# Point mutations in a minibinder against the Dictyostelium discoideum mitochondrial calcium uniporter

The target is the Dictyostelium discoideum mitochondrial calcium uniporter.

Target sequence: MHHHHHHEGELKTIMGQAKVSKLQEKMKLDPRSKITFNDFKGIAKEVGIEEKEINSVSNALAQSGSIIYLPNSLNENLKTSVFTKPAHIYQSLEHILDIENKGVG

Starting binder sequence: MTIKEFKKRVNKIANDESLSFEEILLKLIRLSEQAAKENPKNKLIYKDLNSFFRRSYYKGHKNKKSPAQRQRFAAHKKEFSDYLIVSVELA

Predicted complex (target, then binder):
């Protein structure tokens, strides 16, 4: 048997990881730190992630800390939002409170 | 109060457009104190949140020295409210 040592599951996993990595790179380059979940789906589809994979991808990214996505939030705005730069949230109150005086003596 | 009820009250306070950023934080300080007394099982979560709200209140108060600073804080109120709610949801 002369085919490469791979089977469909392994090949899909490798291709899936490449697509997720491209998604993460696109989100990193995007200047928006907060997007809608629909925007997130659009970006994921641009890199070849299928609609049926979106929920598992978003869950995996949220579990790894790459995004914040709270679909069960009681806040209507937050349950449809994806925070693509979680470090902003973790630093955010002190950062927000400090940014106003940049360049002002 | 339950964690679910606490989150509901945080969401209501943080989204109240009639409250200033300081009024929101003062209400959240009081709410977390009340929650810690009513639900000792989750006392550490509520104490951590109380400390976070207190630090946020004093940092905002310390930095609010000019009309320009106050205006910039008000312009970020929605982002601030989102941050508060996310912080509670992740606690």
């Amino acid at each position: 048997m002369h085919h490469h040592h791979h089977h469909e599951g392994e090949l899909k996993t490798i291709m899936g990881q490449a697509k997720v990595s491209k998604l993460q790179e696109k989100m990193k380059l995007d200047p928006r730190s907060k997007i809608t979940f629909n925007d997130f789906k659009g970006i994921a589809k641009e890199v070849g992630i299928e609609e049926k994979e979106i929920n598992s991808v978003s869950n995996a990214l949220a579990q790894s800390g790459s995004i914040i996505y709270l679909p069960n939030s009681l806040n209507e705005n937050l349950k449809t939002s994806v925070f693509t730069k979680p470090a902003h949230i973790y630093q955010s109150l002190e950062h927000i409170l400090d940014i106003e005086n940049k360049g002002v003596g | 109060m339950t964690i679910k009820e606490f989150k509901k009250r945080v969401n209501k306070i943080a989204n109240d457009e009639s409250l200033s950023f300081e009024e929101i934080l003062l209400k959240l300080i009081r709410l977390s104190e009340q929650a810690a007394k009513e639900n000792p099982k989750n006392k550490l979560i509520y104490k951590d949140l109380n400390s976070f709200f207190r630090r946020s209140y004093y940092k905002g108060h310390k930095n609010k020295k000019s009309p320009a600073q106050r205006q910039r804080f008000a312009a970020h109120k929605k982002e601030f409210s989102d941050y508060l709610i996310v912080s509670v949801e992740l606690a």

Nothing here rests on a binding measurement, as every structure and outcome is a computed prediction.

## Round 1: F73K

F73K is predicted to be deleterious, so the starting design remains the running best. Phe73, in binder helix 4, rests against target Leu97, whereas the lysine variant cannot be placed on the target with confidence. A charged side chain is probably a poor partner for this nonpolar surface.

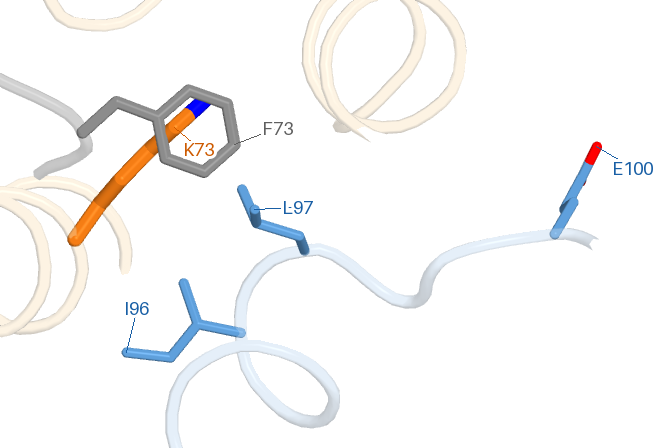
F73K near target Ile96, Leu97 and Glu100, with the old side chain in gray, the new one in orange and target residues in blue. Only one of the repeated predictions is pictured each time, with dashes for its possible hydrogen bonds; the text goes by what most predictions agree on, which may be fewer bonds.

## Round 2: K59R

K59R is predicted to be neutral and is not kept. Lys59, in binder helix 3, lies against target Leu97. Arginine retains that contact, reaches target Glu94 and Asp98, and forms a salt bridge with Glu94. The contacts do not explain why these additions bring no benefit.

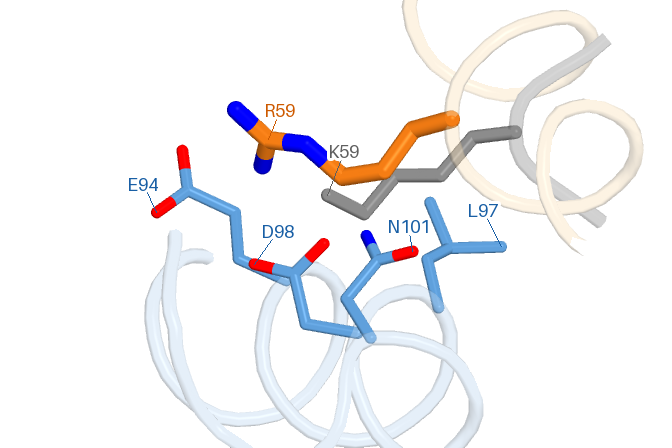
K59R beside target Glu94, Leu97, Asp98 and Asn101.

## Round 3: Y83N

Y83N is expected to reduce affinity and is discarded. Tyr83, in binder helix 4, nestles against target Ile89, Ser92 and Leu93. Asparagine gives no reliable model of the complex, and is probably too small and polar to cover this largely hydrophobic patch.

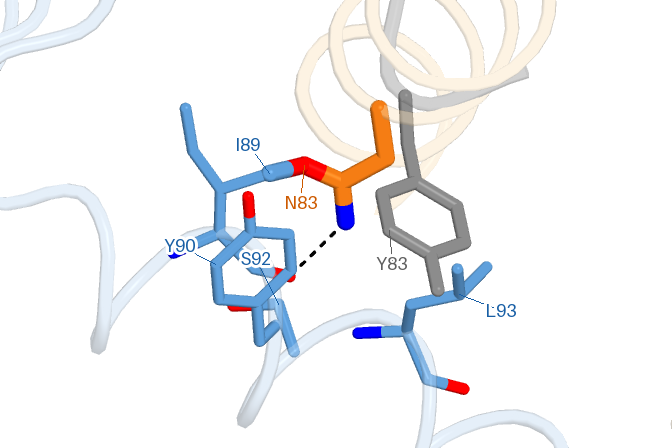
Y83N with target Ile89, Tyr90, Ser92 and Leu93.

## Round 4: D82E

D82E brings a predicted gain and enters the running best. Asp82, in binder helix 4, forms a salt bridge with target Lys34, hydrogen-bonds to Asn77 and touches Leu78. Glutamate gives up the hydrogen bond, keeps the other contacts and also reaches target Phe83. Its extra methylene may improve packing while preserving the charge pair.

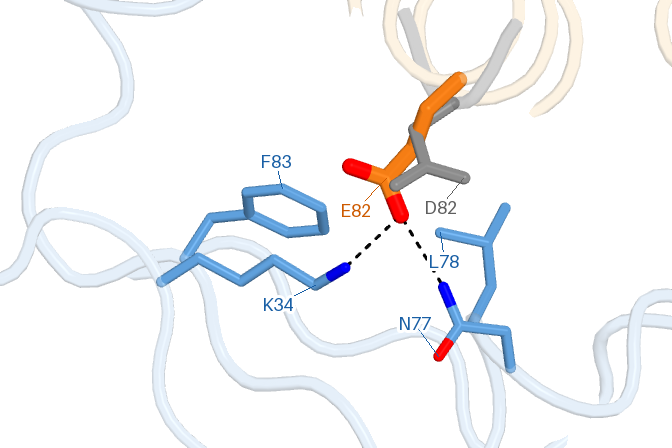
D82E among target Lys34, Asn77, Leu78 and Phe83.

## Round 5: S56I

S56I is expected to enhance affinity and is carried forward alongside D82E. Ser56, in binder helix 3, only grazes target Leu97, and isoleucine makes similarly light contact with Leu93 and Leu97. The benefit may be indirect: binder Phe52 now meets target Tyr90, binder Arg55 forms a salt bridge with target Glu94, and binder Gln69 hydrogen-bonds to the backbone of target Leu97.

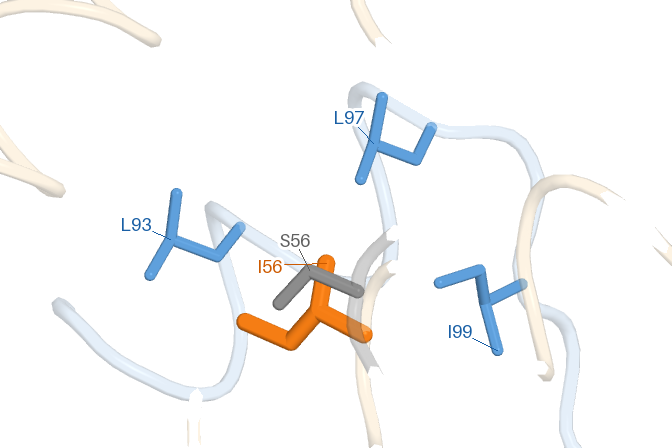
S56I near target Leu93, Leu97 and Ile99.

## Round 6: L90H

L90H causes a large predicted loss and is dropped. Leu90, near the end of binder helix 4, sits against target Ile68. With histidine, the binding arrangement becomes uncertain, which suggests that a polar ring cannot replace this aliphatic contact.

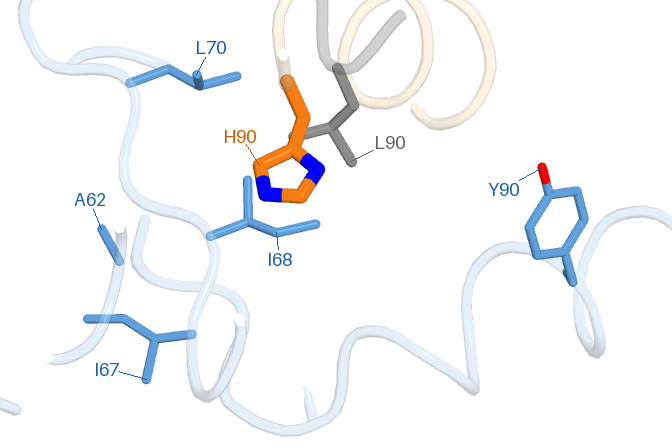
L90H with target Ala62, Ile67, Ile68, Leu70 and Tyr90.

## Round 7: K78F

The K78F variant is a far poorer predicted binder than the running best and is set aside. Lys78, in binder helix 4, merely brushes target Asn77, yet phenylalanine leaves no dependable model of the complex. So slight a contact does not account for the result.

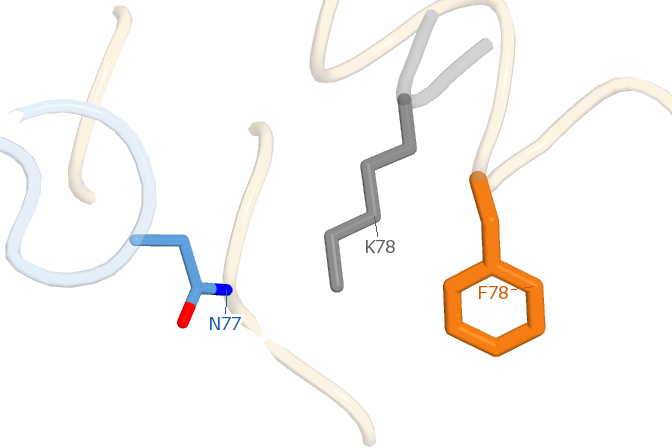
K78F beside target Asn77.

## Round 8: N11Y

N11Y is predicted to be strongly deleterious and is not retained. Asn11, in binder helix 1, hydrogen-bonds to target Asn75 in the starting design but only skims it in the running best. The tyrosine variant has no well-defined placement, possibly because a bulky ring fits poorly beside this target loop.

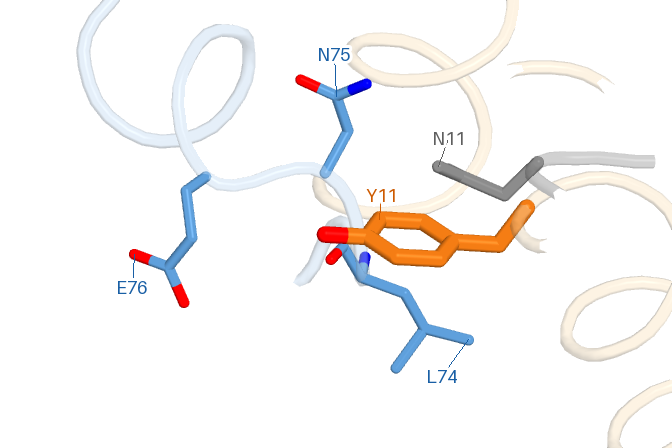
N11Y laid onto the earlier design's pose, near target Leu74, Asn75 and Glu76.

## Round 9: S87I

S87I yields a large predicted gain and joins D82E+S56I in the running best. Ser87, in binder helix 4, scarcely reaches target Ile89, Tyr90 and Leu93, whereas isoleucine packs against Ile89 and Tyr90. It probably fills a hydrophobic space that serine leaves open. Elsewhere, binder Phe21 and Phe73 gain contact with target Ile96 as binder Arg72 loses it, and binder Phe21 and Gln69 lose interactions with target Leu97.

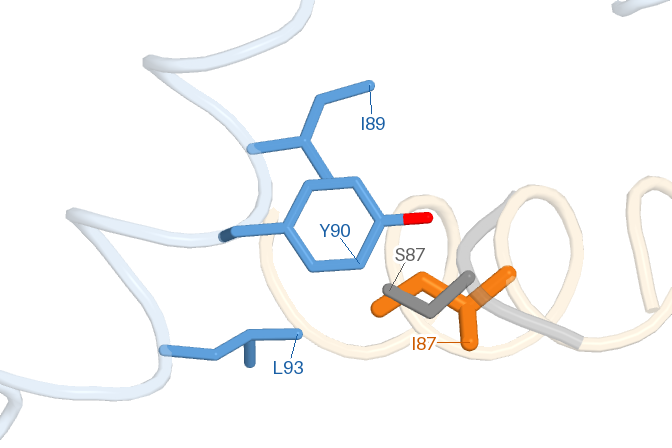
S87I with target Ile89, Tyr90 and Leu93.

## Round 10: E89R

E89R is expected to reduce affinity sharply and is rejected. Glu89, in binder helix 4, lies against target Leu70 and Ser73 and hydrogen-bonds to the serine. Arginine keeps only the Leu70 contact. The binder also shifts, gaining some contacts around target Ile96 and Leu97 but losing the hydrogen bond from its Asn11 to target Asn75. Glutamate may therefore help hold the binder in register with this loop.

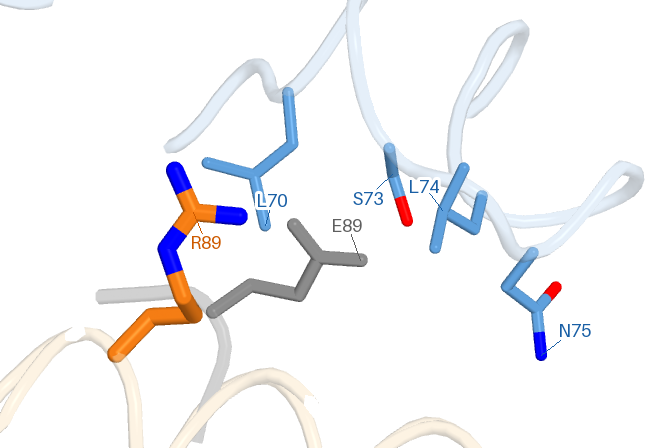
E89R beside target Leu70, Ser73, Leu74 and Asn75.

## Round 11: F80Q

Predicted affinity is essentially unchanged by F80Q, which is not adopted. Phe80, in binder helix 4, contacts target Leu93, Ile96 and Ile99. Glutamine still meets Leu93 and Ile96 and adds a hydrogen bond to target Ser92, while binder Lys59 gains a salt bridge with target Asp98. These polar interactions may offset the loss of the ring.

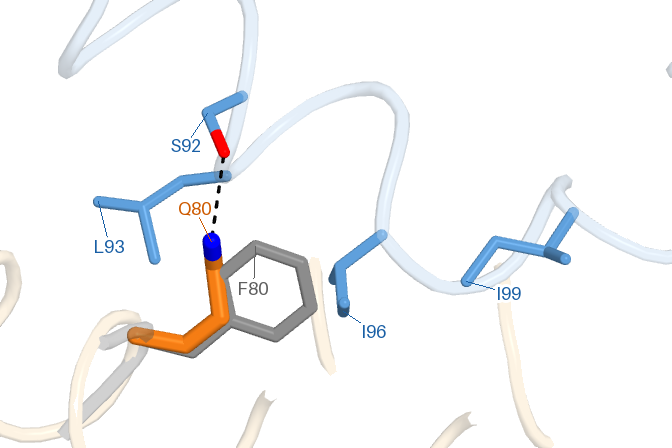
F80Q among target Ser92, Leu93, Ile96 and Ile99.

## Round 12: Q34K

Q34K is predicted to be neutral, leaving the running best as it is. Neither residue at this site in binder helix 2 makes lasting contact with the target, which probably explains the tolerance despite some rearranged contacts elsewhere.

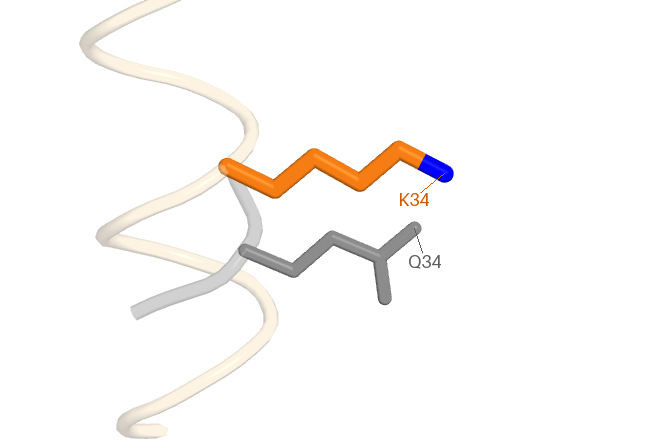
Q34K, with no target residue close enough to be drawn.

## Round 13: V86L

A large predicted loss follows V86L, so valine stays. Val86, in binder helix 4, fits among target Ile68, Leu78, Phe83 and Ile89, and leucine loses the Ile68 contact. Binder Glu82 also parts from target Leu78, and the salt bridge from binder Arg55 to target Glu94 breaks. The pocket appears to select for shape as well as hydrophobicity.

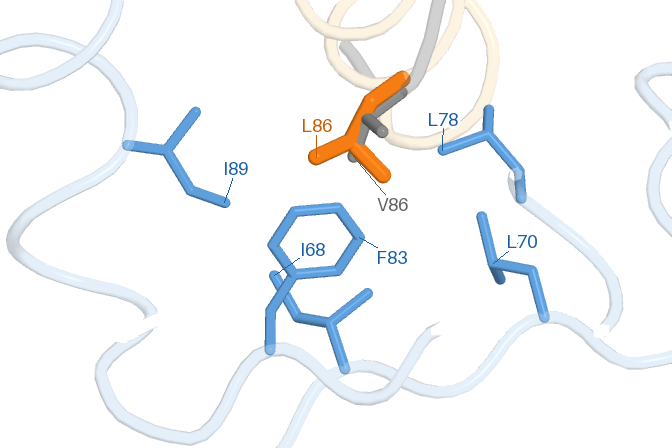
V86L among target Ile68, Leu70, Leu78, Phe83 and Ile89.

## Round 14: F73K

On the D82E+S56I+S87I background, F73K again gives a poorer predicted binder and is dropped. Binder Phe73 here rests on target Ile96 and Glu100. Lysine forms a salt bridge with Glu100 but leaves Ile96, and the charge pair apparently fails to compensate for the lost nonpolar contact.

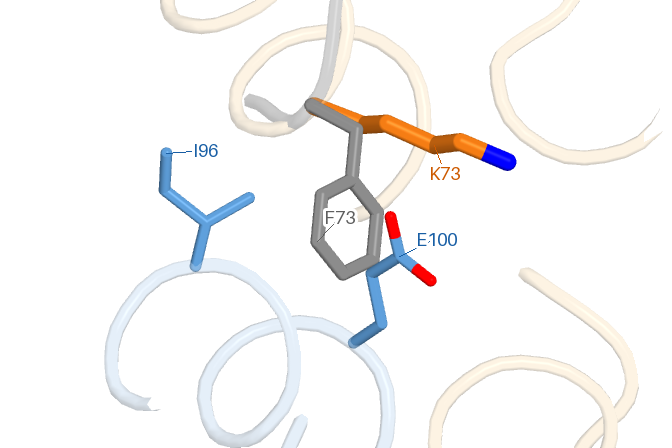
F73K beside target Ile96 and Glu100.

## Round 15: R55K

R55K makes no appreciable difference to predicted affinity and is not carried forward. Both arginine and lysine at this site in binder helix 3 form a salt bridge with target Glu94, suggesting that either positive group serves.

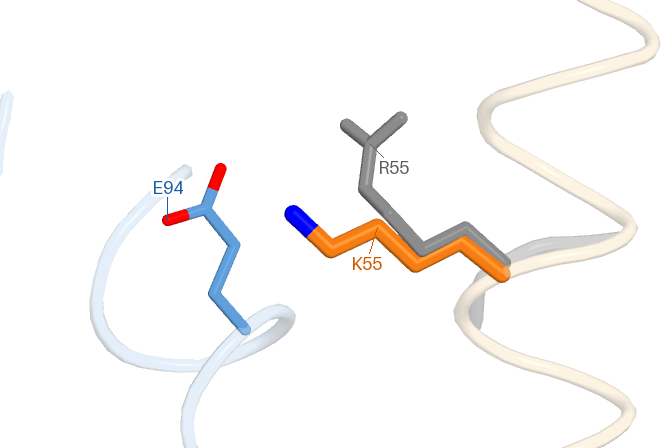
R55K beside target Glu94.

## Round 16: F73I

F73I is predicted to be beneficial and is added to the running best. Binder Phe73 touches target Ile96 and Glu100, while isoleucine touches only Ile96. Binder Phe21 gains contact with target Leu93, and binder Gln69 recovers its hydrogen bond to the backbone of target Leu97. Unlike lysine, isoleucine keeps the site nonpolar, and being smaller than phenylalanine it may let its neighbors settle against the target.

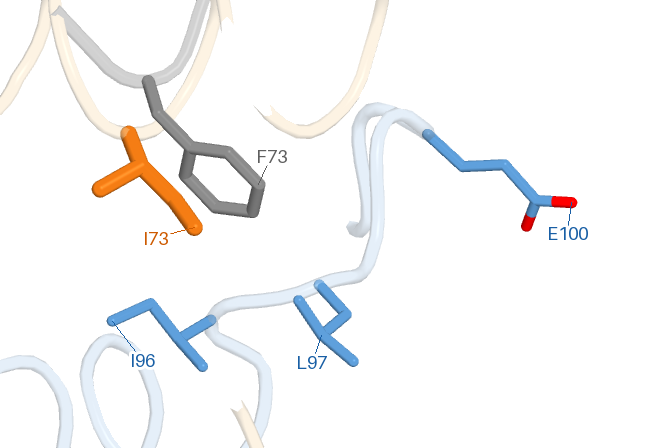
F73I near target Ile96, Leu97 and Glu100.

## Round 17: Y83F

Y83F is predicted to be neutral, and tyrosine is retained. Binder Tyr83 hydrogen-bonds to target His88 and lies against Ile89, Ser92 and Leu93. Phenylalanine loses the hydrogen bond, keeps the packing and also touches the target's own Phe83. Together with Y83N, this suggests that the ring matters more than the hydroxyl.

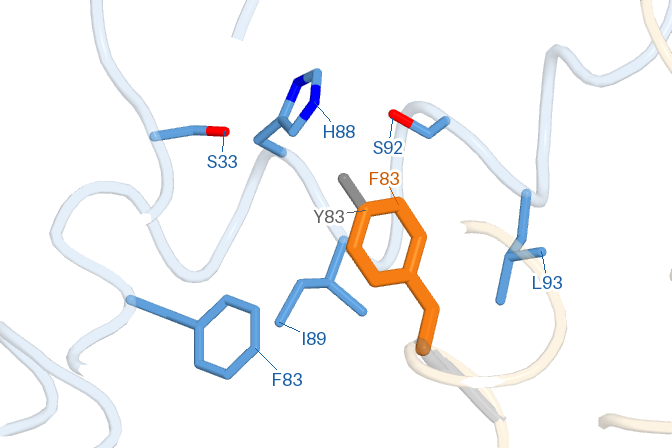
Y83F with target Ser33, Phe83, His88, Ile89, Ser92 and Leu93.

## S56I+F73I+D82E+S87I

The best design overall carries S56I+F73I+D82E+S87I. It is a far better predicted binder than the starting design, and its interface is modelled with confidence.

Final binder sequence: MTIKEFKKRVNKIANDESLSFEEILLKLIRLSEQAAKENPKNKLIYKDLNSFFRRIYYKGHKNKKSPAQRQRIAAHKKEFSEYLIVIVELA

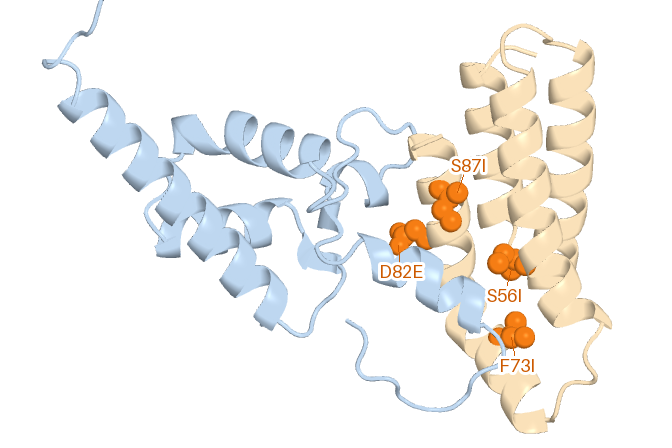
The whole final complex, with the target in pale blue, the binder in pale orange and side chains that differ from the start as orange spheres.

The predictions favor a binder whose helix 4 presents a closely fitted hydrophobic face. That face has an aromatic ring at position 83 and isoleucine at 87 against the target helix spanning Ile89 to Leu93, valine at 86 and leucine at 90 against target Ile68, and a compact nonpolar residue at 73 against target Ile96. Isoleucine at 56 adds support from binder helix 3.

Around this core, the models favor glutamate at binder positions 82 and 89, facing target Lys34 and Ser73 respectively. They accept lysine or arginine at 55 and 59 near target Glu94, and glutamine at 80. They disfavor lysine at 73, asparagine at 83, leucine at 86, arginine at 89, histidine at 90, and the aromatic replacements tried at 11 and 78. An added salt bridge does not ensure a predicted gain, and the largest gain comes from replacing a small polar side chain with a branched hydrophobic one that reaches the target.